Side-chain replacements in an antibody against a Nitrobacter DUF1289 protein

The starting design is an antibody Fv that sits across a mostly helical surface of a DUF1289 domain-containing protein from Nitrobacter winogradskyi. All structures and binding effects described here are computed, and none has been tested experimentally.

Target: MSSSPDRIPCLNPHCRRTAARSSADDADAKIVCGKCWRLLPAEIRADWKKFTAHERRMRRRVERRIAKGSIRRETVEQVGRLLCARHDRIWQRIESYFTVQAQPVGLEGFLQEVGL

Starting design: VH: EVQLVESGGGLVKPGGSLRLSCAASGFAIKFDFMNWVRQAPGKGLEWVGRIYPYGPPPPTDYAAPVKGRFTISRDDSKNTLYLQMNSLKSEDTAVYYCTTVYYVEDGGYLGDYWGQGTLVTVSS VL: QSVLTQPPSVSGAPGQRVTISCTGSSSNIGGGNNVYWYQQLPGTAPKLIIYGNSNRASGVPDRFSASKSGPSASLAITGLQAEDEADYYCQSWDSSLGYLPVFGTGTKVTVL

Structure prediction before any mutation:
Amino acid sequence: MSSSPDRIPCLNPHCRRTAARSSADDADAKIVCGKCWRLLPAEIRADWKKFTAHERRMRRRVERRIAKGSIRRETVEQVGRLLCARHDRIWQRIESYFTVQAQPVGLEGFLQEVGL
Amino acid sequence: EVQLVESGGGLVKPGGSLRLSCAASGFAIKFDFMNWVRQAPGKGLEWVGRIYPYGPPPPTDYAAPVKGRFTISRDDSKNTLYLQMNSLKSEDTAVYYCTTVYYVEDGGYLGDYWGQGTLVTVSS
Amino acid sequence: QSVLTQPPSVSGAPGQRVTISCTGSSSNIGGGNNVYWYQQLPGTAPKLIIYGNSNRASGVPDRFSASKSGPSASLAITGLQAEDEADYYCQSWDSSLGYLPVFGTGTKVTVL
């Protein structure tokens, strides 16, 4: 997937929106535009919000342990593995949601789902 | 054995760009804090930035003089750390090192690892 | 950007003791943050010699020792030897900057 280095398409296959790829983004970066984000079930959005708060707290704890105490490499690695696994599970649910919504439900079904 | 090898240094004009690489072997950088540290000729060490072992995208932090101009990234499949340097200035002239964070293992810290450095010269 | 202050140079004869001060502030060393010490031999990358304020890294002779008090830290080299001639840097983390690494200004140790 190196053929489109300037833009990252929205993960919703029916969406035409893209975002600029930054030099910090890896080749596998995924995005969901704001409009499509609002289509997600509230529980998925809540899980993402909870995950990002948890990741930030864990990052701050690790930083503090390095600065003021000590931390084992094994602990840092295990935190990383667990955070990546949670991230991946949430994004698999997001991708699956848009795959299910990509089933032909027609315009009427789509408009009802987005409250139009 | 752990090794870090920097490359990509060279001569560049002010306002130019350069990308440094740090190839790692003997450990997976995905699970470590990685840092860039620079040293201007005849001067002391200056921390440039770090990348976290988490993500995607992994968080990064930068020293004030380079924030907005430098970007740290990594390619986990190549076990390689990058430093993208844009809008270069003469004060960015330095040897650039990649380094790891220190850990306690088996009741002590693992040693730190530093590459040999790569020289970046920003001059007209 | 924050920096830790070290004397530019110290010197001693072989066999003598030298000390290197490293002075920070309440946002770094004075706030209880760890101090690390690096040795940089001419033409080489820095090497960690002291971690966690006072612990010697593997292979570092016991004539190297370090301590910390308030906003300051100190590295001592006893039994000074010719191979100790190098630049030495302290390093800590600064809490006002989100626990970002900060280096000392560096000290050249000369063996007379």
């Amino acid at each position: 997937m190196s053929s489109s280095p300037d833009r990252i398409p929205c993960l919703n296959p029916h969406c035409r929106r893209t975002a600029a790829r930054s030099s910090a983004d890896d080749a596998d970066a995924k995005i969901v535009c704001g409009k499509c984000w609002r289509l997600l079930p509230a529980e998925i959005r809540a899980d993402w919000k909870k995950f990002t708060a948890h990741e930030r707290r864990m990052r701050r704890r690790v930083e503090r342990r390095i600065a003021k105490g000590s931390i084992r490499r094994e602990t840092v690695e295990q935190v990383g593995r667990l955070l990546c696994a949670r991230h991946d599970r949430i994004w698999q649910r997001i991708e699956s949601y848009f795959t299910v919504q990509a089933q032909p439900v027609g315009l009427e079904g789509f408009l009802q789902e987005v409250g139009l | 054995e752990v090794q870090l090898v920097e490359s990509g240094g060279g001569l560049v004009k002010p306002g130019g760009s350069l990308r440094l690489s740090c190839a790692a072997s003997g450990f997976a950088i995905k699970f470590d804090f990685m840092n860039w540290v620079r040293q201007a000729p005849g001067k002391g060490l200056e921390w440039v930035g770090r990348i976290y072992p988490y993500g995607p995208p992994p968080p990064t932090d930068y020293a004030a003089p380079v924030k907005g101009r430098f970007t740290i990234s990594r390619d986990d499949s190549k076990n390689t750390l990058y430093l993208q340097m844009n809008s270069l200035k003469s004060e960015d002239t330095a040897v650039y090192y990649c380094t790891t964070v220190y850990y306690v293992e088996d009741g002590g810290y693992l040693g730190d690892y530093w590459g040999q450095g790569t020289l970046v010269t920003v001059s007209s | 950007q924050s920096v830790l202050t070290q004397p530019p140079s110290v010197s001693g004869a072989p066999g003598q003791r030298v000390t290197i001060s490293c002075t920070g502030s309440s946002s770094n060393i004075g706030g209880g943050n760890n101090v690390y010490w690096y040795q940089q031999l001419p033409g080489t990358a820095p090497k960690l010699i002291i971690y966690g304020n006072s612990n010697r890294a593997s292979g570092v002779p016991d004539r190297f020792s370090a301590s910390k008090s308030g906003p300051s830290a100190s590295l001592a080299i006893t039994g000074l030897q010719a191979e100790d001639e190098a630049d030495y840097y302290c390093q800590s983390w600064d809490s006002s900057l989100g626990y970002l690494p900060v280096f000392g200004t560096g000290t050249k140790v000369t063996v007379l």

Binder residues carry H: for the heavy chain or L: for the light chain, and target residues have no prefix. Numbering runs sequentially along each chain.

In CDR-H2, H:R50 and H:Y52 engage the target's E63, while H:Y54 lies against V79, G80 and L83. The target's R73 forms a salt bridge with H:D32 of CDR-H1 and meets H:Y103 and H:L110 of CDR-H3. The light chain gathers around the end of a helix, near I66, A67 and K68.

Mutant 1. Does L:N33I, in CDR-L1, hurt or help binding? Prediction: it hurts. Asparagine hydrogen-bonds to K68, whereas isoleucine rests against A67, and framework residue H:T71 also loses its packing with S23. The new nonpolar contact is probably a poor exchange for the hydrogen bond, and the starting design stays.

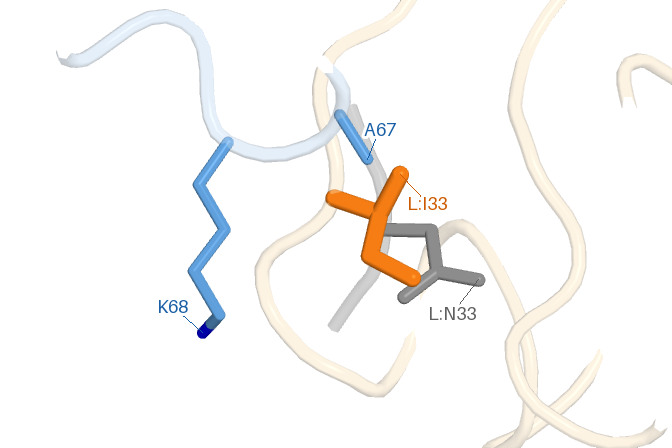
L:N33I beside target A67 and K68, with the old side chain in gray, the new one in orange and target residues in blue. Dashes in these pictures mark polar contacts in a single prediction; the text follows the consensus of the predictions, so the two can differ.

Mutant 2. In what direction, if any, does H:D112P, in CDR-H3, move binding? Prediction: upward. Neither side chain keeps a steady hold on the target, but H:Y103 and H:V104 gain contact with I71, and the backbone of H:A28 hydrogen-bonds to R73. Proline removes a charge and restricts the backbone, so it may act indirectly by settling the loop. This mutant becomes the best design so far.

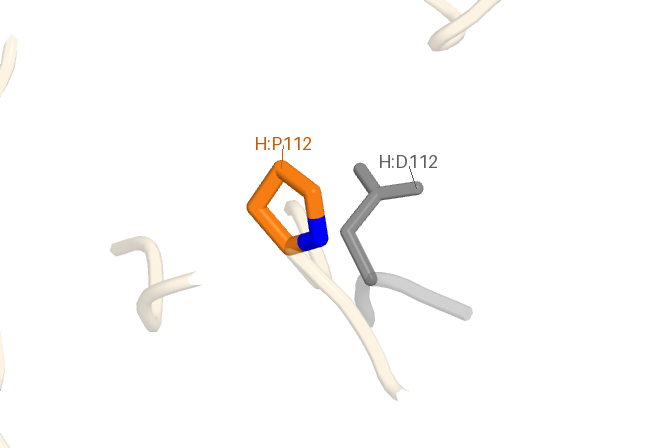
H:D112P, with no target residue near enough to draw.

Mutant 3. Is H:P59L, in CDR-H2, an improvement on the best design so far? Prediction: no, roughly equal. Proline and leucine both lean on R59, and the larger side chain finds no new partner. Proline stays.

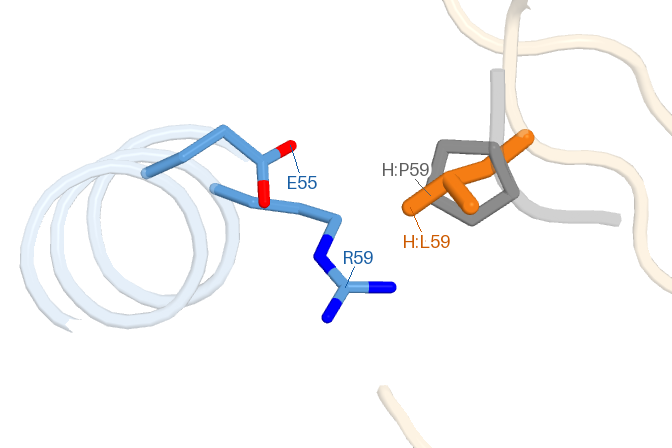
H:P59L beside target E55 and R59.

Mutant 4. Does H:Y103R, in CDR-H3, improve binding, or is it a liability? Prediction: it's a liability. In the best design so far, tyrosine nestles among I71, R72, R73 and V76. Arginine only grazes R73, and the hydrogen bonds from H:V104 to I71 and from H:A28 to R73 disappear. Losing the ring is a likely cause, perhaps compounded by placing a positive charge near the target's arginines. The replacement is dropped.

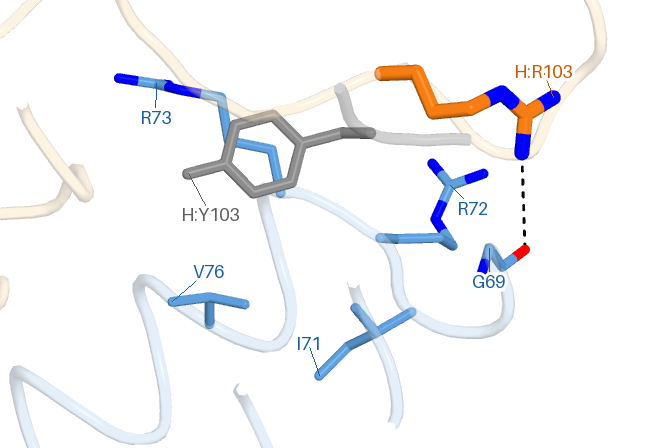
H:Y103R with target I71, R72, R73 and V76.

Mutant 5. Does H:Y103N bind any differently from the best design so far? Prediction: yes, more weakly. Asparagine hydrogen-bonds to the backbone of I71 but gives up the ring's broad contact, and H:A28 again loses its bond to R73. Since asparagine is neutral, charge repulsion alone cannot explain this position's sensitivity. Tyrosine stays.

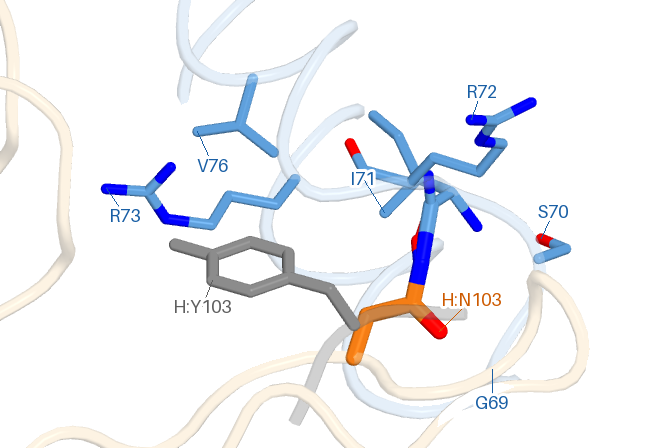
H:Y103N with the target stretch from G69 to R73, and V76.

Mutant 6. Does L:N34Y, in CDR-L1, hurt or help? Prediction: neither. Both residues touch K68 and make a backbone-to-backbone hydrogen bond with A67. Tyrosine adds contact with G69, while elsewhere H:Y54 slips off G80. A bond made through the backbone can survive a change of side chain, which may explain the tolerance. The replacement is not carried forward.

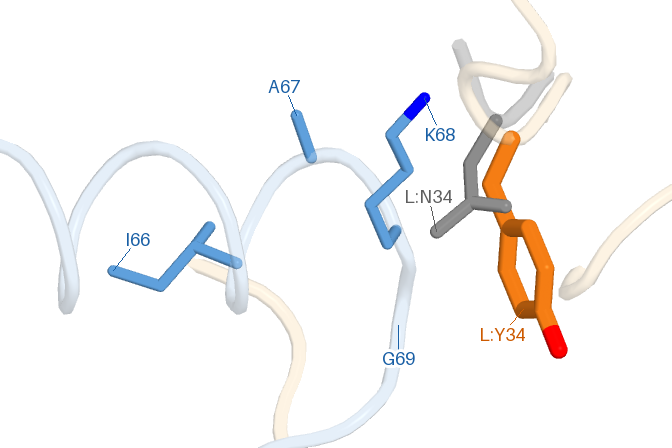
L:N34Y beside target I66, A67, K68 and G69.

Mutant 7. Which way, if any, does H:Y54R, in CDR-H2, move binding? Prediction: it stays put. Tyrosine now lies against E55, R59, G80 and L83. Arginine instead meets C84 and brings its positive charge close to R81. That looks like an unfavorable trade, so the contacts do not explain the even result. Tyrosine is retained.

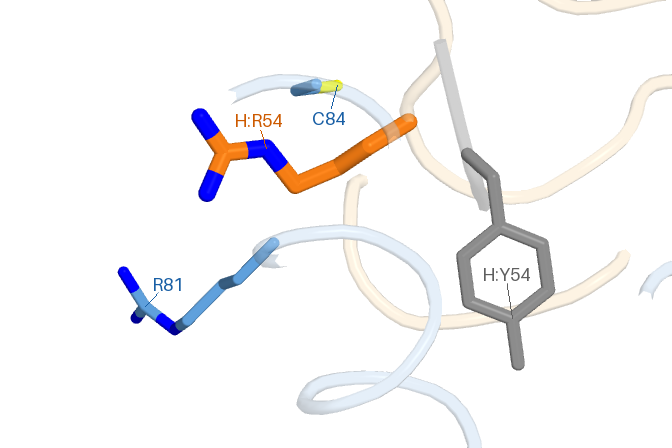
H:Y54R near target R81 and C84, with the old binder laid onto the new pose.

Mutant 8. Is L:G31E, in CDR-L1, an improvement on the best design so far? Prediction: no, about equal. Glutamate could in principle pair with K68, but the model shows only the backbone hydrogen bond that glycine already makes. Elsewhere, H:E105 loses a salt bridge with R72 at no evident net cost. Glycine stays.

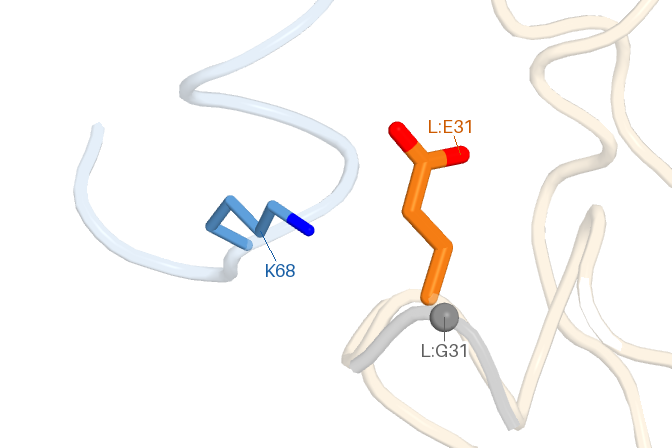
L:G31E beside target K68.

Mutant 9. Does H:Y103T improve binding, or is it a liability? Prediction: it's a liability. Threonine makes no lasting contact with the target, and neighboring H:V104 lets go of S70 and I71. H:Y102 picks up I66, R73 and V76, apparently without making up the loss. A short, branched side chain seems unable to span the surface that tyrosine covers, and it is set aside.

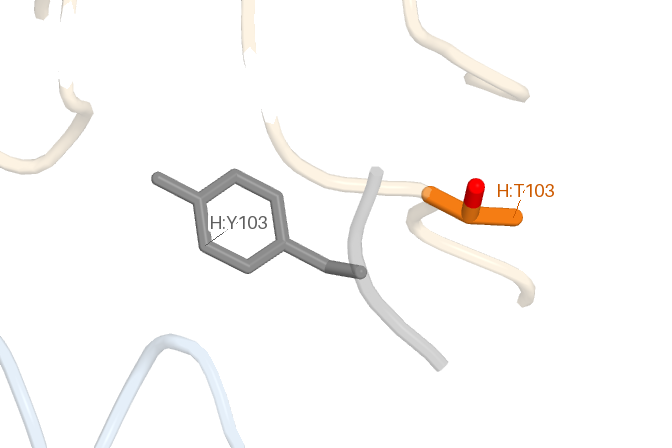
H:Y103T, with the old binder laid onto the new pose and no target residue near enough to draw.

Mutant 10. Does H:Y54F bind any differently from the best design so far? Prediction: yes, more strongly. Without its hydroxyl, the ring keeps R59, G80 and L83, leaves E55, and gains V62 and V79. Phenylalanine plausibly fits better among these nonpolar helix residues because it has no polar tip to bury. It joins H:D112P in the best design so far.

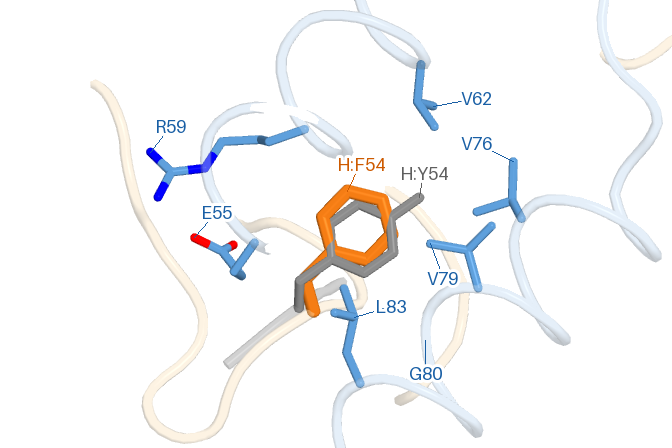
H:Y54F among target E55, R59, V62, V79, G80 and L83.

Mutant 11. Does H:Y103E hurt or help binding? Prediction: it hurts. Glutamate merely brushes G69 and forms no salt bridge with R72 or R73, despite its complementary charge. Tyrosine's contacts vanish, H:F33 and H:P53 come away from V76, and H:P56 loses its backbone bond to H87. Shape and surface area seem to matter more here than charge, and tyrosine stays.

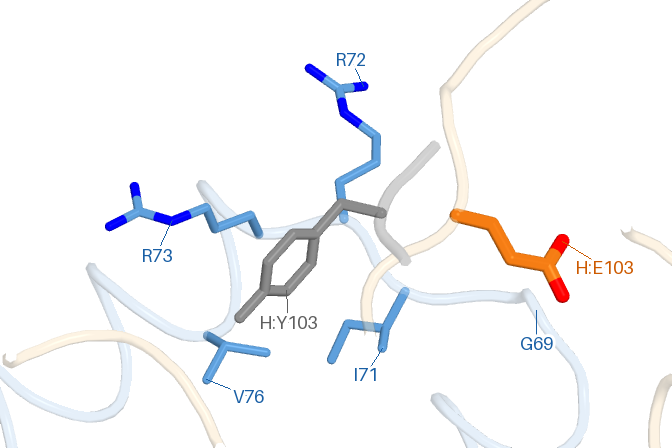
H:Y103E with target G69, I71, R72, R73 and V76.

Mutant 12. In what direction, if any, does H:L110I, in CDR-H3, shift binding? Prediction: no direction; it holds level. Leucine and isoleucine both sit against R73. They are equal in size and similarly nonpolar, and this contact appears indifferent to where the side chain branches. Leucine is kept.

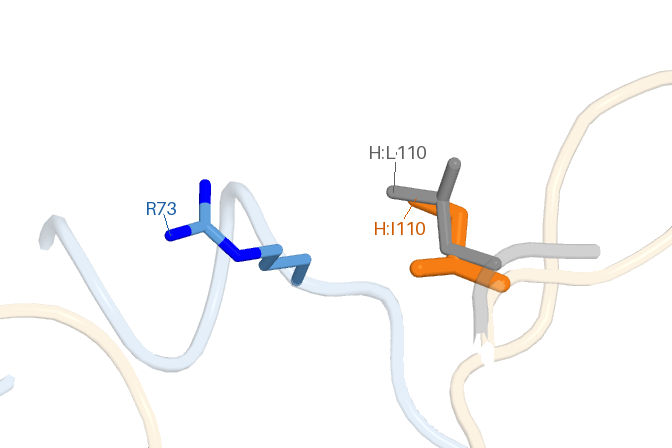
H:L110I beside target R73.

Mutant 13. Is H:G55T, in CDR-H2, an improvement on the best design so far? Prediction: yes, an improvement. Glycine only skims L83 and C84. Threonine fits against E55, L83, C84 and H87, hydrogen-bonds to E55 through its side chain, and bonds to E55 and R59 through its backbone. Its neighbors adjust: H:P53 gains a backbone bond to R59, and H:F54 exchanges V62 for V76. Threonine probably helps by filling space while offering a hydroxyl to the acidic E55. It is carried forward.

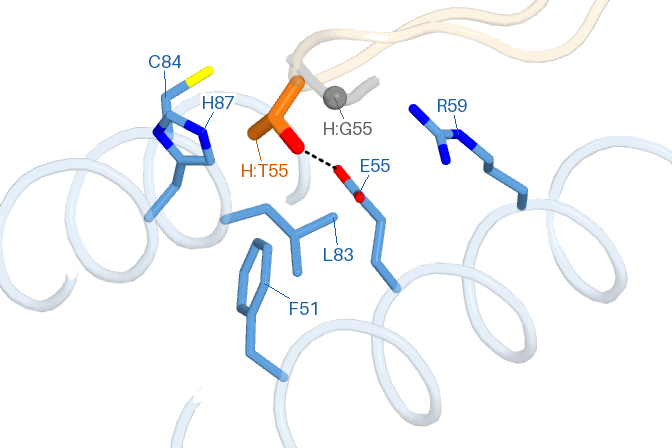
H:G55T with target E55, R59, L83, C84 and H87.

Mutant 14. Does H:T55S improve binding, or is it a liability? Prediction: it's a liability. Serine keeps a hydroxyl, yet it loses threonine's hydrogen bonds and packing partners and touches F51 instead. The bond from H:P53 to R59 goes too. This suggests that threonine's methyl group both supplies contact and holds the loop where its polar groups can pair. Threonine stays.

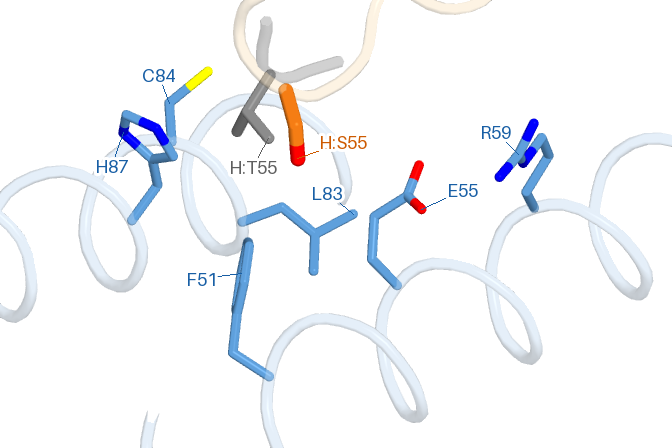
H:T55S with target F51, E55, R59, L83, C84 and H87.

The best design overall is mutant 13, which combines H:D112P, H:Y54F and H:G55T. It is predicted to bind far better than the starting design, and its interface is modeled with confidence.

Final design: VH: EVQLVESGGGLVKPGGSLRLSCAASGFAIKFDFMNWVRQAPGKGLEWVGRIYPFTPPPPTDYAAPVKGRFTISRDDSKNTLYLQMNSLKSEDTAVYYCTTVYYVEDGGYLGPYWGQGTLVTVSS VL: QSVLTQPPSVSGAPGQRVTISCTGSSSNIGGGNNVYWYQQLPGTAPKLIIYGNSNRASGVPDRFSASKSGPSASLAITGLQAEDEADYYCQSWDSSLGYLPVFGTGTKVTVL

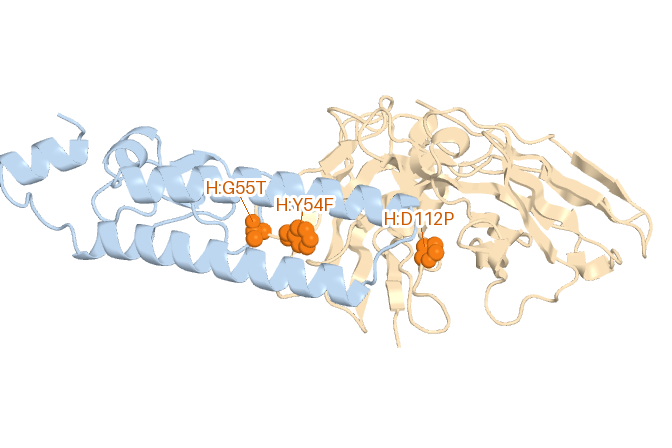
The whole final complex, with the target in pale blue, the binder in pale orange and the side chains from H:Y54F, H:G55T and H:D112P as orange spheres.

What does this target want from a binder? Along its helices, the predictions favor a nonpolar ring at H:54, facing V76, V79, G80 and L83, and threonine at H:55, reaching between E55 and the L83, C84 and H87 patch. Around I71 to V76, they favor tyrosine at H:103 over every alternative tried. They also prefer proline to aspartate at H:112, although it makes no steady contact itself.

Polar partners complete the modeled interface: H:D32 for R73, H:E105 and H:D106 for R72, H:R50 and H:Y52 for E63, and L:N33 for K68. Of these, only L:N33 is probed by a replacement. The changes tried at H:59, H:110, L:31 and L:34 make little predicted difference. The predictions argue against trading the ring at H:103 for a charged or small polar side chain, shrinking H:55 to serine or glycine, and giving up the hydrogen bond at L:33 for a nonpolar contact.